Scientist: The target is a type II toxin-antitoxin system RelE/ParE family toxin from Fimbriimonas ginsengisoli: MEFRFDDPKLELLYSTGGGPLRTKLSEAIVRQFFKVVGNIDAATDERELRALKSRRFEKLSGDLAGRYSMRLNDQFRLVFKFDDKVLVIEEIKDYHR

The starting nanobody, numbered sequentially along its chain, is: EVQLVESGGGLVQPGGSLRLSCTTSTSFENIFFTGWYRQAPGKQRELVASINSNGRKFYADSMKGRFTISRDNARNTVFLEMNNLTTEDTAVYYCNAGYFFGFFDGSSYWGQGTQVTVSS

Folding the sequences together gives this model.
Amino acid sequence: MEFRFDDPKLELLYSTGGGPLRTKLSEAIVRQFFKVVGNIDAATDERELRALKSRRFEKLSGDLAGRYSMRLNDQFRLVFKFDDKVLVIEEIKDYHR
Amino acid sequence: EVQLVESGGGLVQPGGSLRLSCTTSTSFENIFFTGWYRQAPGKQRELVASINSNGRKFYADSMKGRFTISRDNARNTVFLEMNNLTTEDTAVYYCNAGYFFGFFDGSSYWGQGTQVTVSS
Repeated sequence: MEFRFDDPKLELLYSTGGGPLRTKLSEAIVRQFFKVVGNIDAATDERELRALKSRRFEKLSGDLAGRYSMRLNDQFRLVFKFDDKVLVIEEIKDYHR
Repeated sequence: EVQLVESGGGLVQPGGSLRLSCTTSTSFENIFFTGWYRQAPGKQRELVASINSNGRKFYADSMKGRFTISRDNARNTVFLEMNNLTTEDTAVYYCNAGYFFGFFDGSSYWGQGTQVTVSS
């Protein structure tokens, strides 16, 4: 499906494997980030993303109402929104307990 | 070890066009991203364009609309089409490639560079 990045640091990481986030995120998280964005790129629509059980596609509430997330691991999630039919990736968020 | 060989550089007049090629010694199956960087005299190396394993392209803002990156997996080759060149595009252009599983050891691979000179 159509998508873009709201954060240029995430776009740089995805496009080149470099930039300021390269040293702030573990290899495991960067690998999952690439896989999840690859899932978004390949999906026809959000129903295919919801079907990815391990990603735990979730609608957020409170200060993040109108946003969604997908799991990278037990600690980090990819946060995004929809602008019309375009998925807009906003951040990798730490959900530390 | 991955070897990268650039070609297609040279002397061109302002407003002209060049096509750079970068051939890798291994198939793109295992290469996570490839791209082009450039370095003008006295300046730091800067990203020009990249293409990742999913086919996503990225261009530095100053190159948008003028430069096009593409990849031919069958020939293990990445191309940079450069149009409407100006003297500010004069630099050594480097091909870069990185494998995902070598990510944390800092190993990305660079070609030797190809000179692009834009002059009247």

Colleague: Every structure and binding effect here is a prediction, not a measurement.

Scientist: Round one swaps the binder's Asn54 to Leu and Phe58 to Arg in CDR2, and Gly106 to Glu in CDR3. Asn54 hydrogen-bonds to target Tyr14, Phe58 rests on Ser15, and Gly106 grazes Arg22. What is the expected effect?

Colleague: Weaker predicted binding, with no reliable pose, so the starting design stays. Losing a hydrogen bond or an aromatic contact could matter, but the swaps can't be separated.

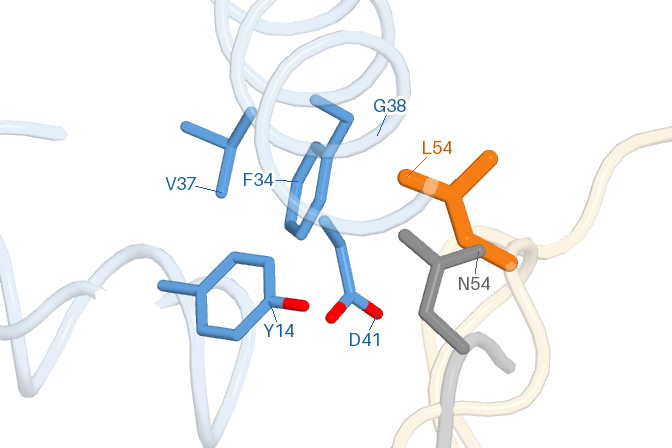
Asn54 to Leu near target Tyr14, Phe34 and Asp41, with the old side chain gray, the new one orange and target residues blue. Dashes in these pictures mark polar contacts in a single prediction; a bond that most other predictions lack is treated as absent in the text.

Scientist: Does Phe100 to Asp in CDR3 hurt binding? The ring lies against the target's Arg31 and Phe34.

Colleague: No, it is predicted to help, and this becomes the current lead. Asp100 makes no steady contact, but neighboring Phe101 now meets target Phe34. The loop may settle better, and a negative charge plausibly suits the nearby arginine.

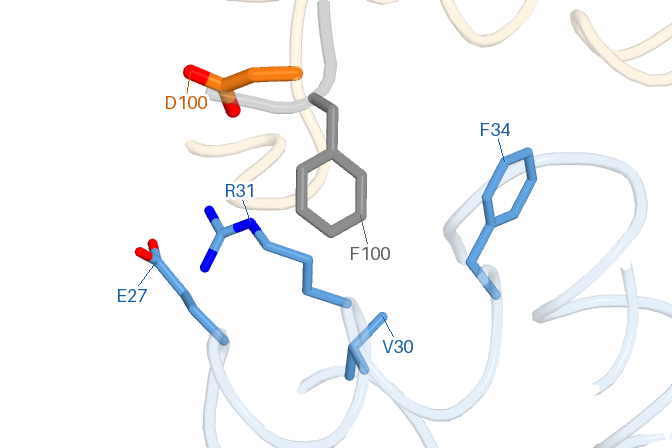
Phe100 to Asp, with target Glu27, Val30, Arg31 and Phe34.

Scientist: In CDR2, Asn52 hydrogen-bonds to the backbone of target Tyr14 and touches Phe34. Does Asn52 to Met compromise recognition?

Colleague: Yes, severely in the prediction, and the current lead stands. No dependable pose emerges. Methionine cannot make that hydrogen bond and may be too long for the space.

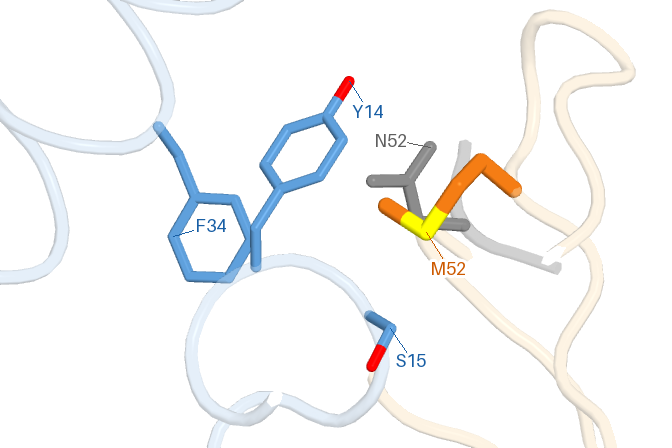
Asn52 to Met, with target Tyr14, Ser15 and Phe34.

Scientist: What should we expect from Phe103 to Trp? This CDR3 ring only brushes target Gly17 and Arg22.

Colleague: Essentially no change in predicted binding, so it isn't kept. Tryptophan merely skims Arg22 and Glu27, suggesting that the position contributes little.

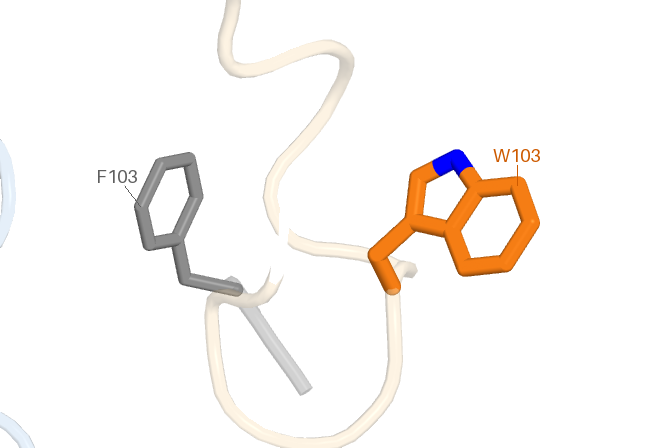
Phe103 to Trp, with the old binder laid onto the new pose and no target residue close enough to draw.

Scientist: Phe58 now sits against target Leu12 and Ser15. Does Phe58 to Tyr hurt?

Colleague: No, modelled binding improves, and the swap joins the current lead. Tyrosine keeps both contacts and adds Thr16. It preserves the ring, while its hydroxyl probably suits this partly polar surface.

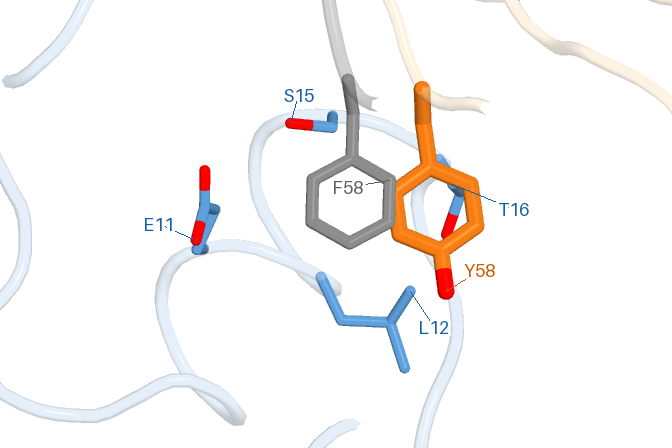
Phe58 to Tyr, with target Glu11, Leu12, Ser15 and Thr16.

Scientist: Phe32 in CDR1 leans on the target's Phe34. Does recognition suffer with Phe32 to Leu?

Colleague: Yes, it is predicted to, so Phe32 stays. Leucine finds no lasting contact, and the binder's Tyr58 loses Thr16. The smaller side chain apparently cannot replace contact between two rings.

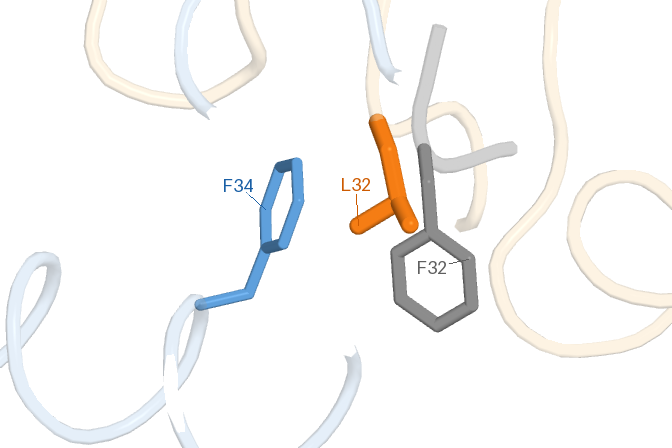
Phe32 to Leu, with target Phe34.

Scientist: Next come Phe33 to Ile, Asn54 to Glu and Tyr58 to Thr. Phe33, in CDR1, covers target Ser15, Thr16, Gly17 and Phe34. Asn54 hydrogen-bonds to Tyr14 and touches Phe34, while Tyr58 meets Leu12, Ser15 and Thr16. What is the forecast?

Colleague: Much weaker predicted binding, and none is kept. The binder has no convincing placement. Removing two rings probably costs much of the packing, though no single swap can be blamed.

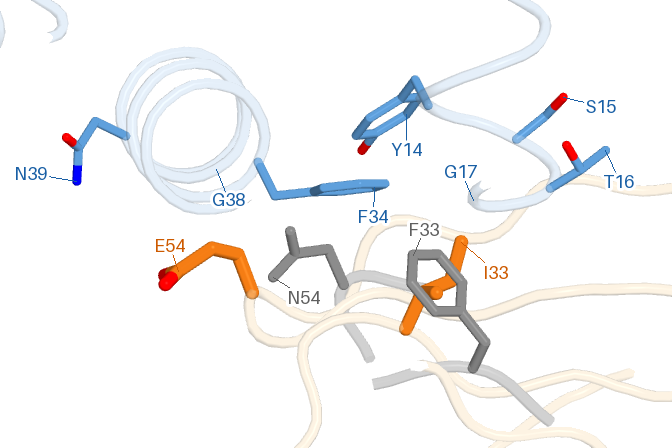
Phe33 to Ile and Asn54 to Glu, with target Tyr14 through Gly17, Phe34, Gly38 and Asn39.

Scientist: Do Asn52 to Ala, Asn54 to Phe and Gly106 to Val hurt together? Both asparagines hydrogen-bond to target Tyr14 and touch Phe34, while Gly106 has no steady partner.

Colleague: No, they are predicted to help, and all three enter the current lead. The pose shifts: Ala52 rests on Tyr14, Phe54 on Gly38, Asp41 and Ala42, and Val106 on Arg31 and Phe34. The binder's Phe32 gains Arg31 and Lys35, and framework Leu47 reaches Thr16. Meanwhile Phe33 loses Ser15, and Phe101 loses Val30 and Arg31.

New nonpolar packing seems to outweigh the lost hydrogen bonds, although the credit belongs to the set. Since alanine also lacks Asn52's bond, methionine's earlier problem may have been size.

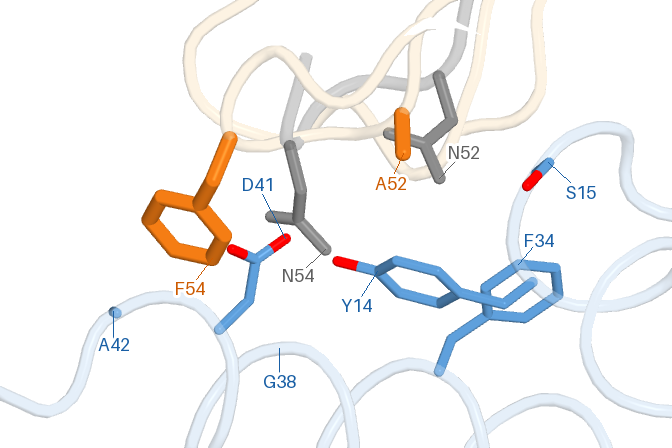
Asn54 to Phe and Asn52 to Ala, with target Tyr14, Ser15, Phe34, Gly38, Asp41 and Ala42.

Scientist: The binder's Phe33 now contacts target Thr16, Gly17 and Phe34. Does Phe33 to Leu alone compromise recognition?

Colleague: Yes, predicted recognition falls sharply, and Phe33 stays. No trustworthy pose remains. Hydrophobicity alone seems insufficient, and a flat ring may be needed between the target's loop and helix.

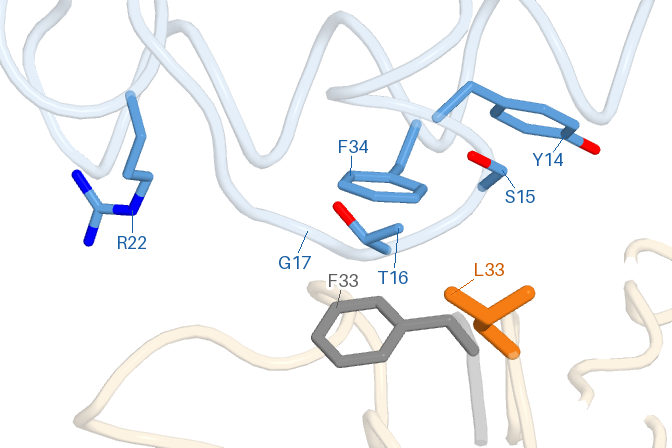
Phe33 to Leu, with target Tyr14 through Gly17, Arg22 and Phe34.

Scientist: What is expected of Phe32 to Trp? The present ring lies against target Arg31, Phe34 and Lys35.

Colleague: A large drop in predicted binding, so the current lead holds. The complex is no longer modelled reliably. Leucine seemed too small and tryptophan may be too bulky, which suggests a close fit.

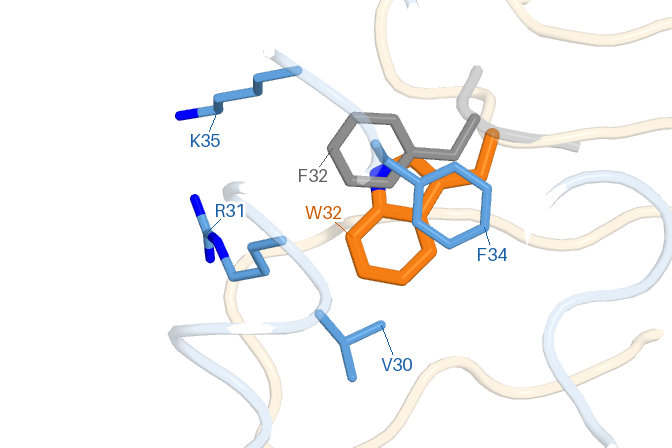
Phe32 to Trp, with target Val30, Arg31, Phe34 and Lys35.

Scientist: Take Phe33 to Trp, Asp100 to Trp and Ser108 to Arg. Phe33 contacts target Thr16, Gly17 and Phe34, Asp100 now forms salt bridges with Arg31 and Lys35, and Ser108 in CDR3 grazes Arg22. Do they hurt?

Colleague: Yes, heavily in the prediction, and all are dropped. There is no clear pose. Crowding, lost salt bridges and positive charge near Arg22 could each contribute.

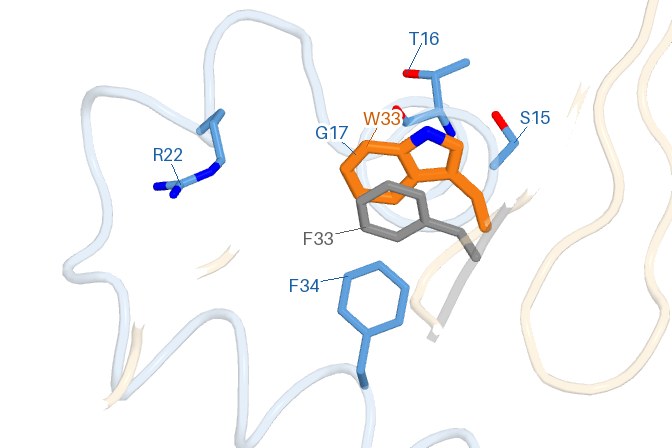
Phe33 to Trp, with target Ser15, Thr16, Gly17, Arg22 and Phe34.

Scientist: Phe104 in CDR3 rests on target Ala28, and their backbones share a hydrogen bond. Does Phe104 to Asp compromise recognition?

Colleague: No, predicted recognition improves, making this the current lead. The backbone bond survives without the ring. The binder's Arg56 gains a salt bridge with Glu11, while Val106 gains contact with Arg22 and a backbone hydrogen bond to Glu27. Aspartate may suit nearby Arg31, but the new contacts are elsewhere, so the benefit looks indirect.

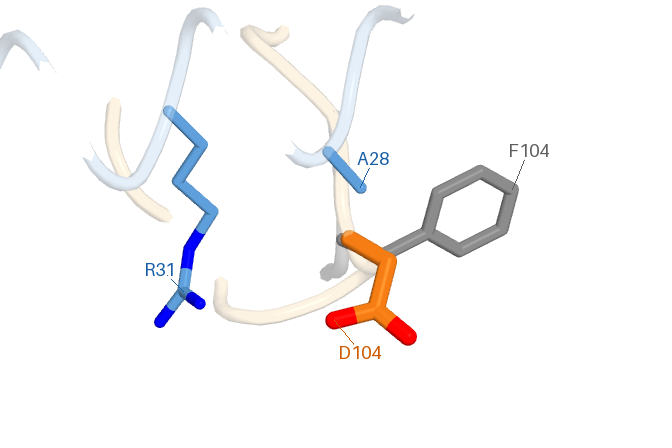
Phe104 to Asp, with target Ala28 and Arg31.

Scientist: Besides that salt bridge, Arg56 in CDR2 lies along target Phe3 and Tyr14. What is the expected effect of Arg56 to His?

Colleague: Binding is expected to weaken greatly, so arginine stays. Histidine still touches both rings, but the Glu11 bridge disappears and Val106 loses Arg22. Arginine's reach and charge probably both matter.

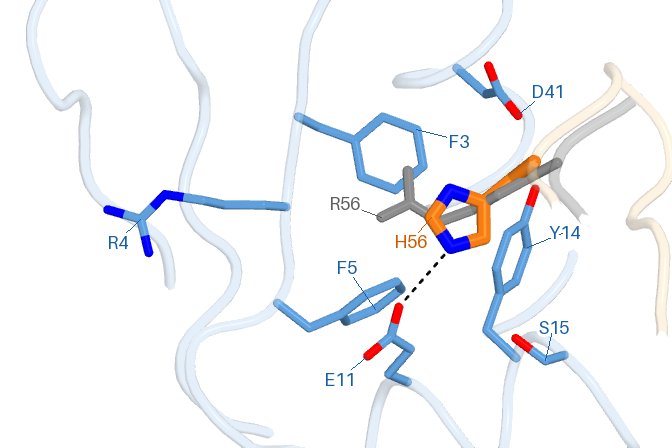
Arg56 to His, with target Phe3, Glu11 and Tyr14 among the residues drawn.

Scientist: Do Tyr58 to Leu, Val106 to Ile and Ser108 to Gly hurt? Tyr58 covers target Leu12, Ser15 and Thr16. Val106 touches Arg22, Val30, Arg31 and Phe34 and bonds to Glu27 through its backbone, while Ser108 brushes Arg22.

Colleague: Yes, predicted binding is far poorer, and none carries forward. The pose becomes uncertain. Losing the ring or crowding valine's snug site could explain it.

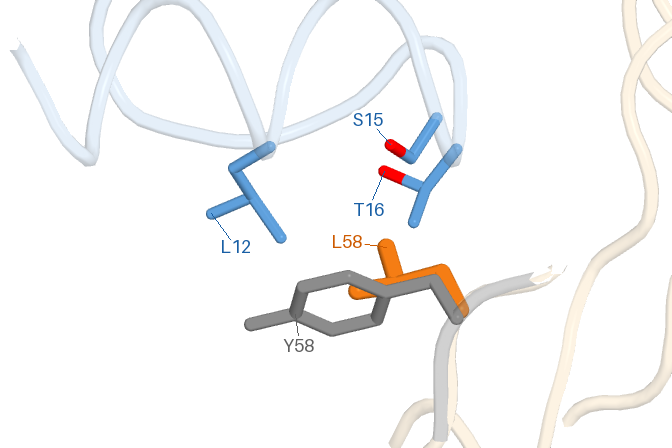
Tyr58 to Leu, laid onto the earlier design's pose, with target Leu12, Ser15 and Thr16.

Scientist: Then Phe32 to Tyr, Phe33 to Ser and Phe54 to Thr. Phe32 meets target Arg31, Phe34 and Lys35; Phe33 meets Thr16, Gly17 and Phe34; and Phe54 meets Gly38, Asp41 and Ala42. Is recognition compromised?

Colleague: Yes, severely by prediction, so the current lead remains. No credible pose forms. Two rings give way to small polar groups, probably stripping away packing, so this says little about Tyr32 itself.

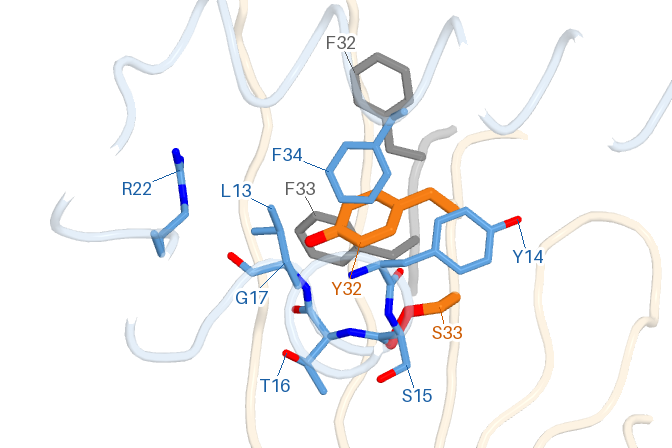
Phe32 to Tyr and Phe33 to Ser, with target Leu13 through Gly17, Arg22 and Phe34.

Scientist: What should Tyr58 to Ser do by itself, where the ring spans target Leu12, Ser15 and Thr16?

Colleague: It is expected to diminish binding greatly and isn't kept. The binder finds no definite placement. Serine retains a hydroxyl and phenylalanine was tolerated, so the ring appears to be what matters most.

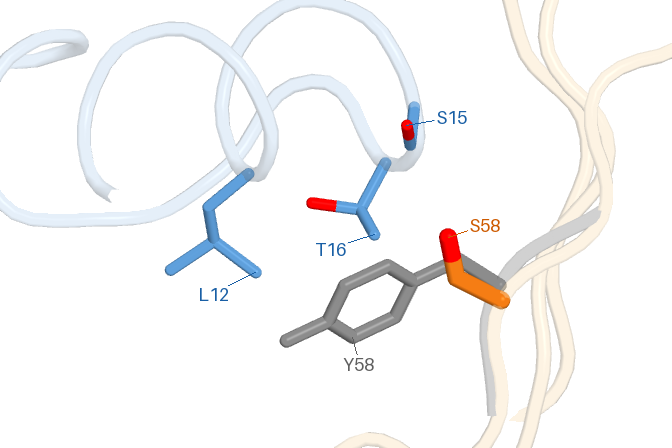
Tyr58 to Ser, laid onto the earlier design's pose, with target Leu12, Ser15 and Thr16.

Scientist: Do Phe33 to Asn, Asp105 to Tyr and Ser108 to Asp hurt? Phe33 sits on target Thr16, Gly17 and Phe34, Asp105 in CDR3 touches Glu27, and Ser108 skims Arg22.

Colleague: Yes, modelled binding is much worse, and the current lead stays. The pose is unresolved. Losing Phe33 could be enough, as leucine showed, leaving the other swaps hard to judge.

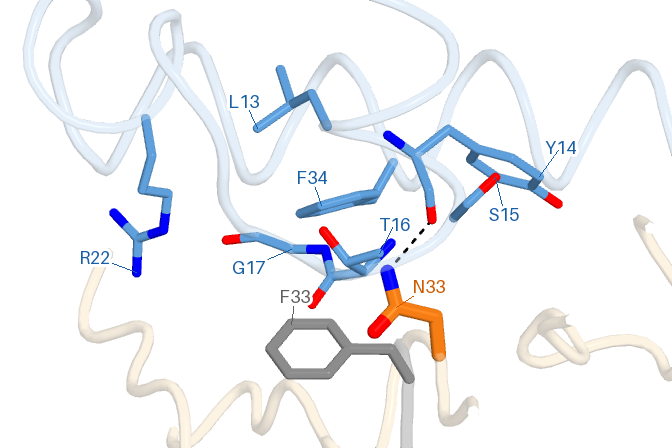
Phe33 to Asn, with target Leu13 through Gly17, Arg22 and Phe34.

Scientist: Consider Phe33 to Thr, Ser50 to Arg and Asp105 to Arg. Phe33 and Asp105 start with those same contacts. Ser50 in CDR2 hydrogen-bonds to the backbone of target Ser15 and touches Thr16. Does recognition suffer?

Colleague: Yes, greatly in the prediction, and these are dropped. No reliable complex appears. Besides the missing ring, arginine may not fit where serine approaches the target's backbone.

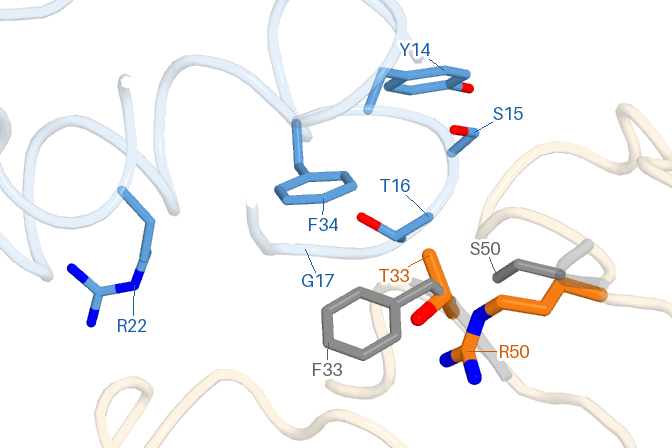
Phe33 to Thr and Ser50 to Arg, with target Tyr14 through Gly17, Arg22 and Phe34.

Scientist: What is expected from Ile51 to Asp, Ala52 to Pro and Asp104 to Thr? Ile51 in CDR2 grazes target Ser15, Ala52 rests on Tyr14, and Asp104 shares a backbone bond with Ala28.

Colleague: Far weaker predicted binding, with no settled pose, so none is kept. Ile51 usually faces a nanobody's core, where charge is costly, and proline could distort CDR2. The cause isn't isolated.

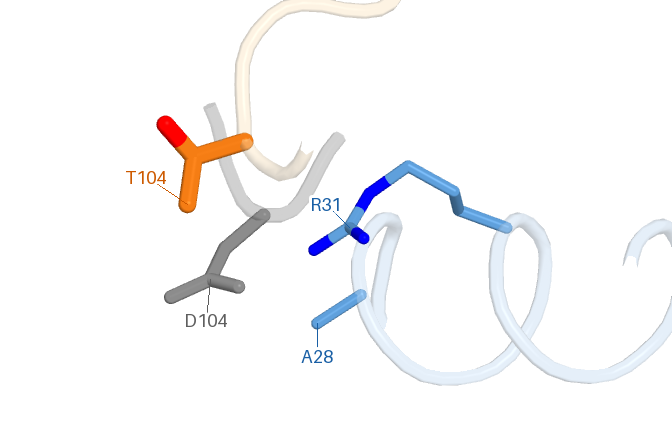
Asp104 to Thr, with target Ala28 and Arg31.

Scientist: Which design comes out best overall?

Colleague: The one from round twelve, carrying Asn52 to Ala, Asn54 to Phe, Phe58 to Tyr, Phe100 to Asp, Phe104 to Asp and Gly106 to Val. Its interface is confidently modelled, and its predicted binding is far better than the start's: EVQLVESGGGLVQPGGSLRLSCTTSTSFENIFFTGWYRQAPGKQRELVASIASFGRKYYADSMKGRFTISRDNARNTVFLEMNNLTTEDTAVYYCNAGYDFGFDDVSSYWGQGTQVTVSS

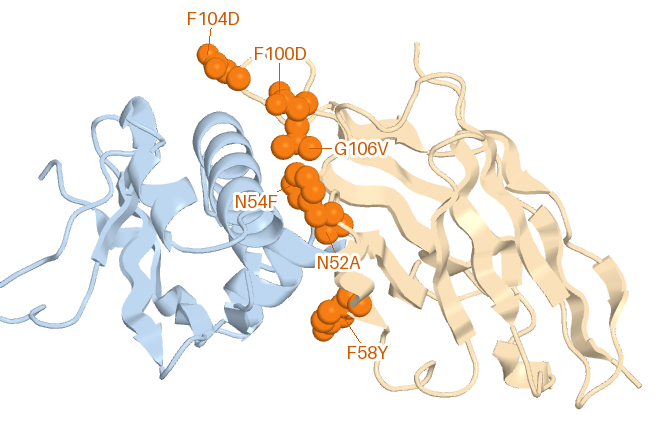
The whole final complex, target pale blue and binder pale orange, with side chains that differ from the start as orange spheres.

Scientist: So what does this target want from a binder?

Colleague: The predictions favor phenylalanines at binder positions 32 and 33 around target Phe34, and an aromatic ring at 58, preferably tyrosine, over Leu12, Ser15 and Thr16. Small Ala52, aromatic Phe54 and compact Val106 are favored as a set, with Ser50 retained against the target's backbone.

They also favor Arg56 reaching target Glu11, Asp100 pairing with Arg31 and Lys35, and aspartate at 104, where the backbone makes the contact. They argue against removing the rings at 32, 33 or 58, adding bulk at 32 or 52, and giving up Arg56's salt bridge.